Researcher: The target is a DUF1651 domain-containing protein from Synechococcales: MDGWLSDPKGYWLARFHRDPKSTWVKDQRVFVDHGRPMPEGPALLKTRREMRYEDAASLWFELKSLGWTVAEPAWGADLEP

The starting binder is a nanobody, numbered sequentially along its chain: DVQLVESGGGLVQAGGSLRLSCAASGFTFSHDVMWWGRQAPGKGREWVSDINFDGSKTYYASSVKGRFTISRDNAKNTLYLQMNNLKPEDTALYYCVKVRYDLNSETYVWGQGTQVTVSS

The predicted pose of the binder on its target:
Amino acid sequence: MDGWLSDPKGYWLARFHRDPKSTWVKDQRVFVDHGRPMPEGPALLKTRREMRYEDAASLWFELKSLGWTVAEPAWGADLEP
Amino acid sequence: DVQLVESGGGLVQAGGSLRLSCAASGFTFSHDVMWWGRQAPGKGREWVSDINFDGSKTYYASSVKGRFTISRDNAKNTLYLQMNNLKPEDTALYYCVKVRYDLNSETYVWGQGTQVTVSS
């Protein structure tokens, strides 16, 4: 699962990306990063949370129901936690 | 508002079977992981089983594995728990549970529960 949501005010982003250490389809883990891009330097990462794929999917739909919208990628997968 | 209404509980003898149902409304049922939980007399609430949004992944507490089967019918917005080979220690109030996720936390919405009593 790989994607980006922007909060209803357009300030924070939530990034959903597969844990690269999750190698098995049935045991997939997803990082959910709450953050924002910064004008200079690395993105601000407020929190990172690791979830089962199915739990992350539920969170994705919950956020969309609360007015979060699909957004363009804003920072790379090499963001250090 | 989220509503979860359990049914199918009752009195059954040890070794018997029951099928619990949970009618869900007030949210998009097919998007959510759903749980069954229970609370035995004088004890805390216990996770029993959960199932992913399309039913392709199921998980069970060790105390019920092999005896209970969770399932869902997304067309009917209904969650099920088939309970076989029931034991007196399965006696509890059984709840349908929806997890409400936030980015940093989760909360749980519990139904009203349905009583299962297993006599020896």

Modeller: The structures and binding effects here are all computed, so they are plausible estimates rather than measurements.

Researcher: What does D32Y, in the binder's CDR1, do?

Modeller: It improves predicted binding. The aspartate sits close to the target's E62, putting negative charge beside negative charge, while the tyrosine rests against both S58 and E62 on that helix. Relief of repulsion and added packing probably both help, though this variant cannot separate them. D32Y joins the baseline, the best design so far.

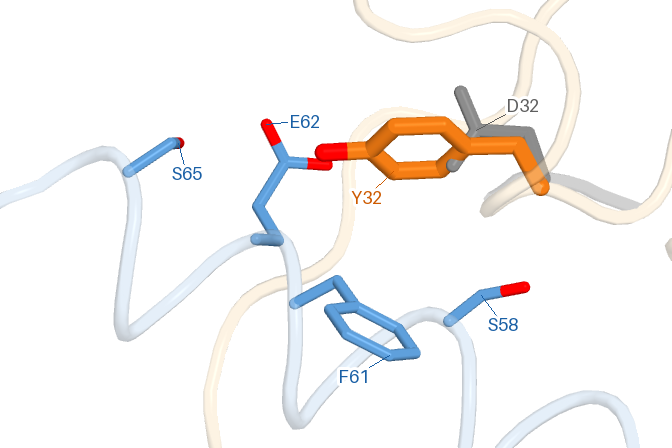
D32Y is shown with the old side chain in gray, the new one in orange, and target residues S58, F61, E62 and S65 in blue. The close-ups each come from a single predicted structure, whose polar contacts are dashed; the text follows the consensus of the predictions, so the two can differ.

Researcher: How about reversing a charge in CDR2 with D50R?

Modeller: Predicted binding is reduced. The binder's D50 forms a salt bridge with the target's R52. The arginine cannot be placed reliably, but it would presumably turn that attraction into repulsion. The baseline keeps D50.

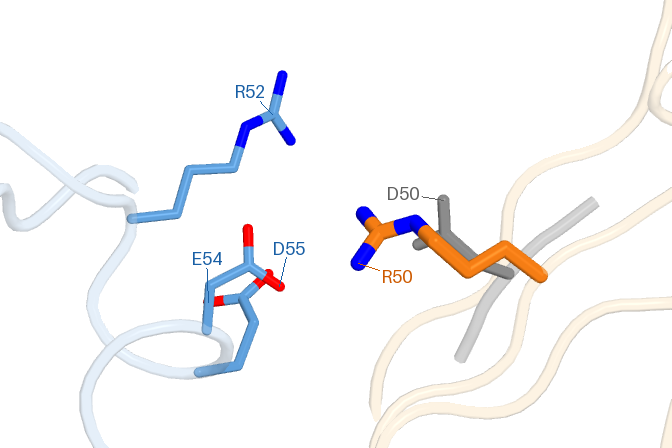
D50R is shown with target residues R52, E54 and D55.

Researcher: And the same kind of reversal in CDR3, E106R?

Modeller: That also reduces predicted binding. The binder's E106 pairs with the target's R49, on a strand. Where the new side chain would lie is uncertain, but an arginine cannot replace an acid in a salt bridge to another arginine. E106 stays.

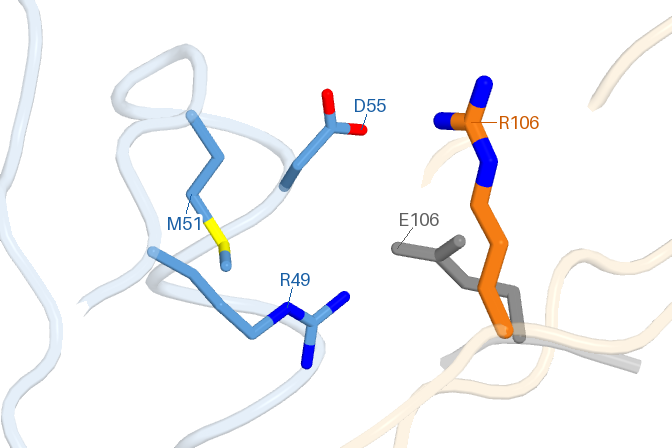
E106R is shown with target residues R49, M51 and D55.

Researcher: What happens with V33N in CDR1?

Modeller: The variant has reduced predicted binding. Valine lies against the target's E54 and makes a backbone hydrogen bond to its S58. Asparagine trades these for a hydrogen bond to the target's D55. The binder's Y32 also loses contact with target S58, and its F53 with target Y53. The new bond apparently does not repay the looser fit along the helix, so V33 remains.

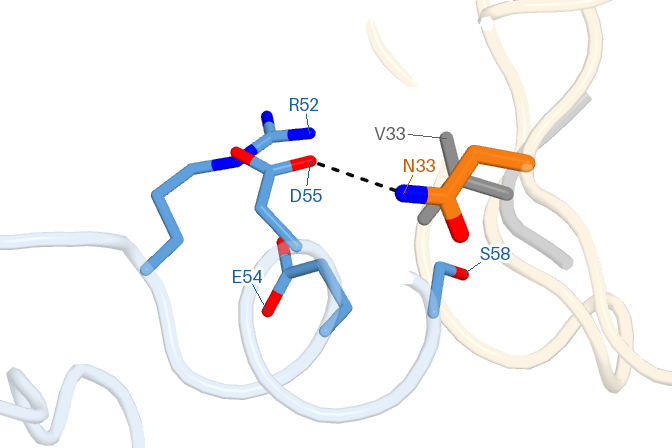
V33N is shown with target residues R52, E54, D55 and S58.

Researcher: What about D102S in CDR3?

Modeller: Predicted binding is improved, although the contacts do not explain why. Either residue makes a backbone hydrogen bond to the target's R49. With serine, the binder's L103 actually loses its own backbone bond to R49, and its N104 no longer bonds to or touches the target's T47. A small, uncharged side chain may simply suit the loop better. D102S is carried forward with D32Y.

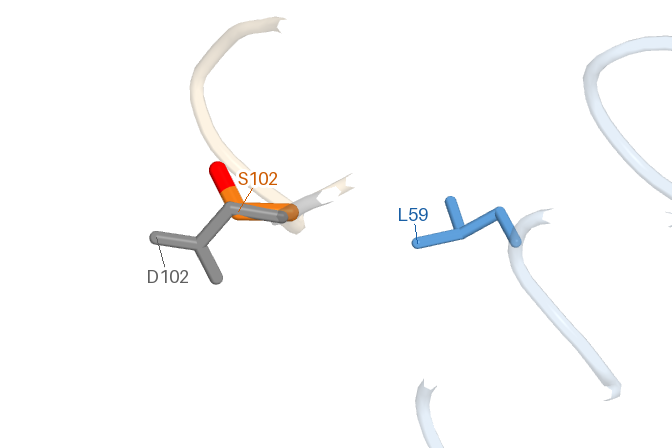
D102S is shown with target residue L59.

Researcher: How does F53L, in CDR2, compare with that baseline?

Modeller: It improves predicted binding further. The binder's phenylalanine touches the target's Y53 and A57, whereas leucine settles against E54, A57 and F61. These lie on successive turns of the target helix, and the smaller, branched side chain may fit that face better than a flat ring does. The baseline is now D32Y/F53L/D102S.

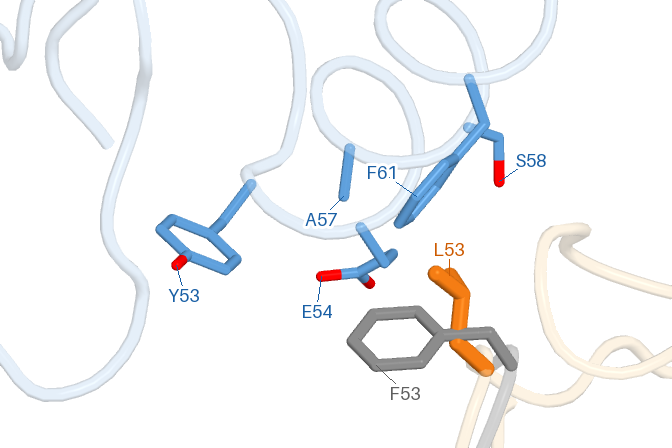
F53L is shown with target residues Y53, E54, A57, S58 and F61.

Researcher: What does Y101V do in CDR3?

Modeller: Predicted binding is greatly reduced. The tyrosine spans the target's M51, D55, S58, L59 and E62, with a hydrogen bond to D55 and a backbone bond to E62. Valine reaches only M51 and L59.

Elsewhere, the salt bridge to target E62 passes from the binder's K98 to its R100. The binder's S105 gains a backbone bond to target R49, and its L103 leaves target A14. The rearrangement seems unable to make up for the missing ring and hydroxyl, and Y101 is kept.

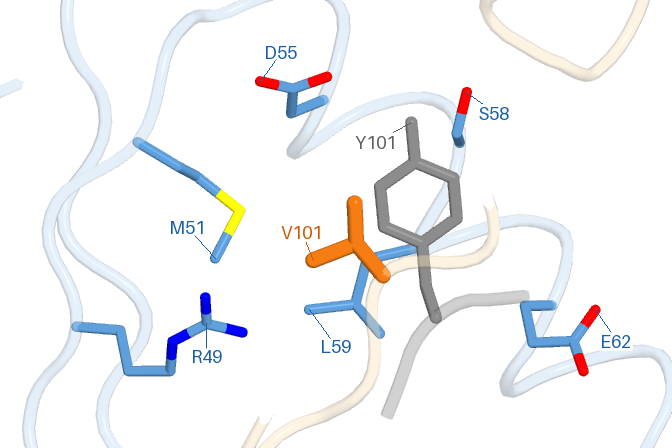
Y101V is shown with target residues R49, M51, D55, S58, L59 and E62.

Researcher: And S102Y, at the neighboring binder position?

Modeller: This mutation reduces predicted binding. The backbone bond to the target's R49 survives, but the ring adds no contact, and the binder's L103 comes away from the target's A14. Bulk here may disturb the loop, which would fit serine being preferred to both aspartate and tyrosine. S102 stays.

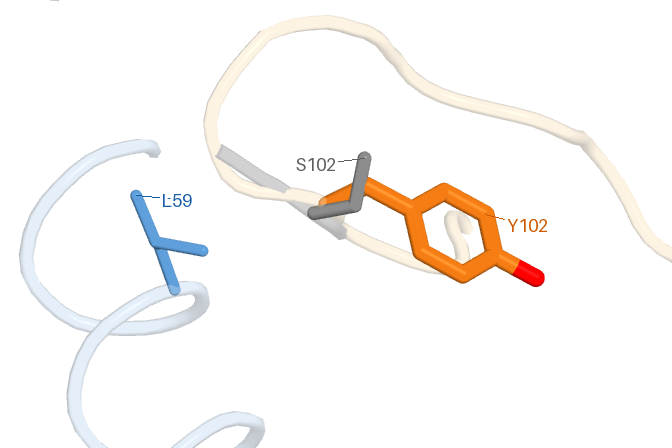
S102Y is shown with target residue L59.

Researcher: What comes of Y59W in CDR2?

Modeller: Predicted binding is essentially unchanged. Both rings lie against the target's R52 and E54. Tryptophan gives up the hydrogen bond to E54, and the binder's L53 stops touching that residue too. Either those interactions matter little or the larger ring offsets their loss. The baseline retains Y59.

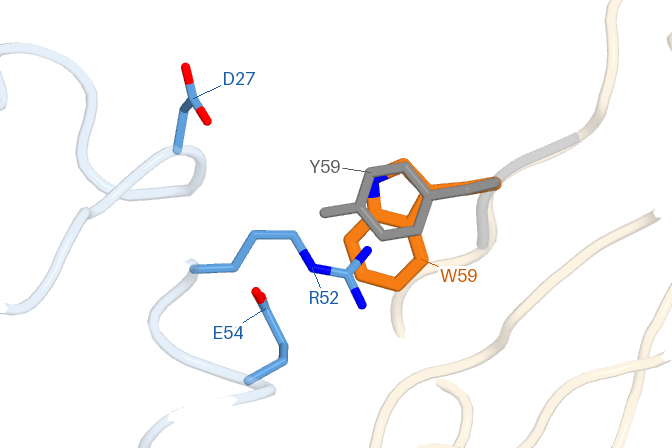
Y59W is shown with target residues D27, R52 and E54.

Researcher: Back in CDR1, how does Y32H fare?

Modeller: It leaves predicted binding reduced. In the current baseline, Y32 leans on the target's E62 and hydrogen bonds to it. Histidine still touches E62 but bonds to target S58 instead. The binder's H31 loses its backbone bond to S58, and its Y101 loses both packing and backbone bonding with E62, although its S105 gains a backbone bond to target R49. Tyrosine may help hold its neighbors against the helix, and it remains in the baseline.

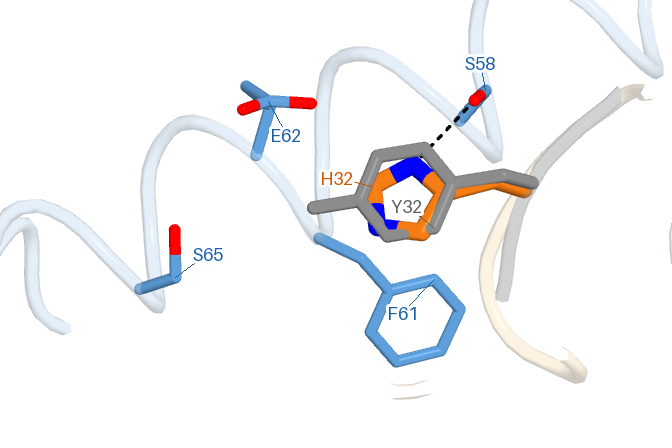
Y32H is shown with target residues S58, F61, E62 and S65.

Researcher: What about H31V in the same loop?

Modeller: Predicted binding is reduced, for no reason evident in the contacts. Histidine and valine each touch the target's F61 and make a backbone hydrogen bond to its S58. H31 is retained.

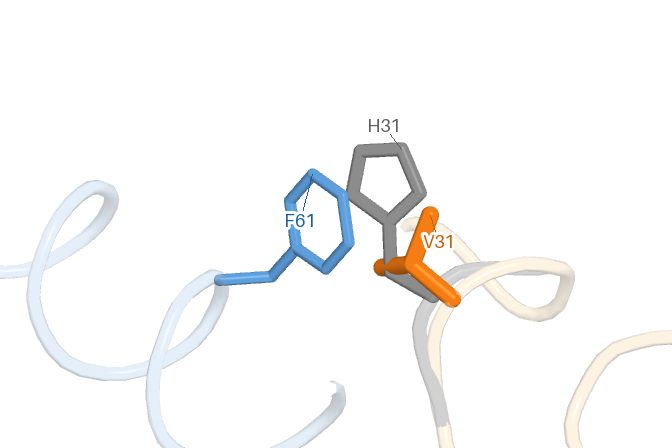
H31V is shown with target residue F61.

Researcher: And a long, charged side chain there, with H31R?

Modeller: The reduction in predicted binding is large. Arginine keeps the same contacts with the target's S58 and F61, but its surroundings shift. The binder's T28 and Y32 now touch F61 while its L53 no longer does, and its Y101 loses target M51. Accommodating arginine may pull the other loops out of their better positions. The baseline stands.

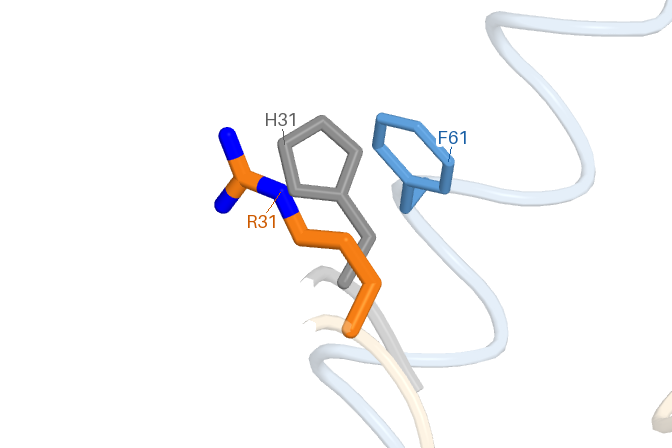
H31R is shown with target residue F61.

Researcher: What is the effect of R100F in CDR3?

Modeller: It reduces predicted binding. Both side chains only graze the target's E62, so the effect is probably indirect. The binder's adjacent Y101 loses its packing and backbone bond with E62, while its S105 picks up a backbone bond to target R49, suggesting a shift in the loop. R100 stays.

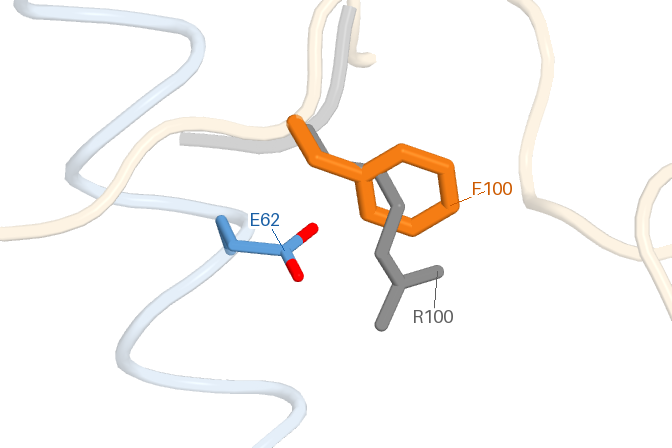
R100F is shown with target residue E62.

Researcher: How does the binder respond to Y101R?

Modeller: Its predicted binding is sharply reduced. Arginine makes a salt bridge with the target's D55 and still lies against D55 and L59, but it gives up the tyrosine's contacts with target M51, S58 and E62. It also brings a positive charge near the target's R49. Repulsion and lost packing probably outweigh the salt bridge, and the mutation is not kept.

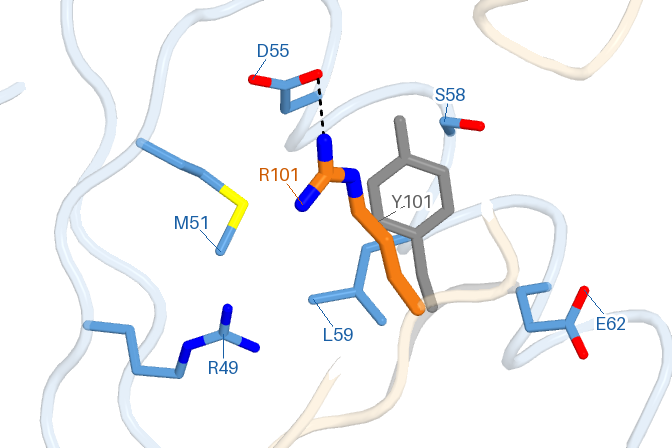
Y101R is shown with target residues R49, M51, D55, S58, L59 and E62.

Researcher: What about another aromatic there, Y101W?

Modeller: Predicted binding is reduced, though less than with valine or arginine. Tryptophan covers the target's R49, M51, D55 and L59, but misses S58 and E62 and lacks the tyrosine's hydrogen bonds. The binder's S105 gains a backbone bond to target R49, and its L103 loses target A14. A large ring seems to do part of the job, with tyrosine's shape and hydroxyl fitting better. Y101 remains.

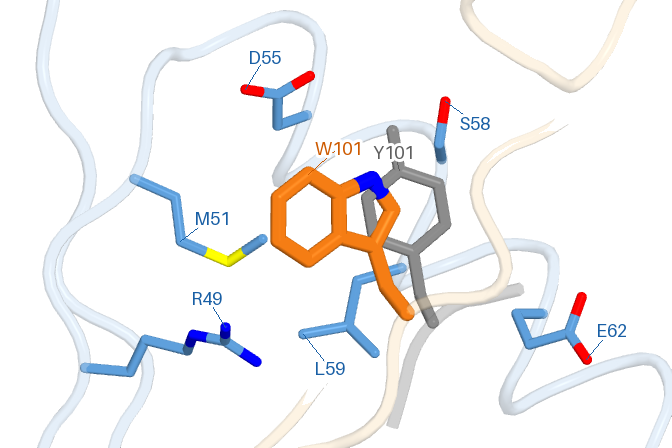
Y101W is shown with target residues R49, M51, D55, S58, L59 and E62.

Researcher: And H31N in CDR1?

Modeller: That leaves predicted binding about the same. Asparagine preserves the backbone bond to the target's S58 and the contact with its F61. So do valine and arginine, so a preference for a compact, polar side chain is only an inference from the outcomes. The baseline keeps H31.

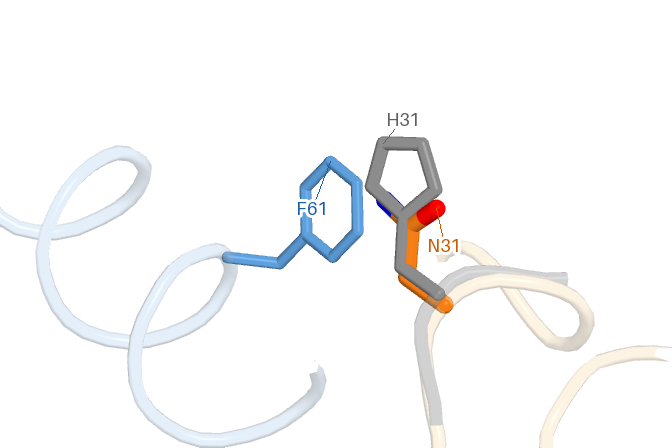
H31N is shown with target residue F61.

Researcher: Which design is best overall?

Modeller: It is D32Y/F53L/D102S, with predicted binding greatly improved over the start and an interface modelled with moderate confidence. Its sequence is: DVQLVESGGGLVQAGGSLRLSCAASGFTFSHYVMWWGRQAPGKGREWVSDINLDGSKTYYASSVKGRFTISRDNAKNTLYLQMNNLKPEDTALYYCVKVRYSLNSETYVWGQGTQVTVSS

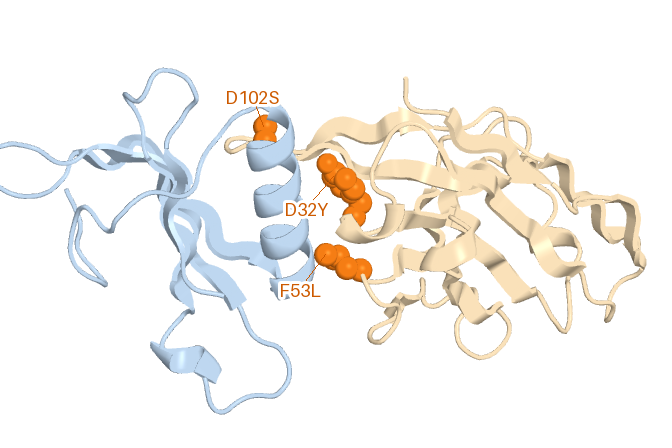
The final complex is shown with the target in pale blue, the binder in pale orange, and the side chains changed by D32Y/F53L/D102S as orange spheres.

Researcher: What does this target want from a binder?

Modeller: The predictions favor close packing along the target helix around E54 to E62. The binder's Y101 is central, combining a broad ring with a hydrogen bond to target D55. Around it, they favor tyrosine at binder position 32, valine at 33 and leucine at 53. Position 59 accepts tyrosine or tryptophan, 31 histidine or asparagine, and 102 does best with small, neutral serine.

They also favor complementary charges, with binder D50 facing target R52 and binder E106 facing target R49. In the modelled complex, the binder's K98 pairs with target E62 and its L103 nestles among target A14, H34, L63 and W68, though no variant tests either directly.

The predictions argue against an acid at binder position 32, arginine at 31, 50, 101 or 106, and shrinking Y101. They also disfavor the aromatic replacements at 100 and 102, where side chains that hardly meet the target may still unsettle the neighbors that do.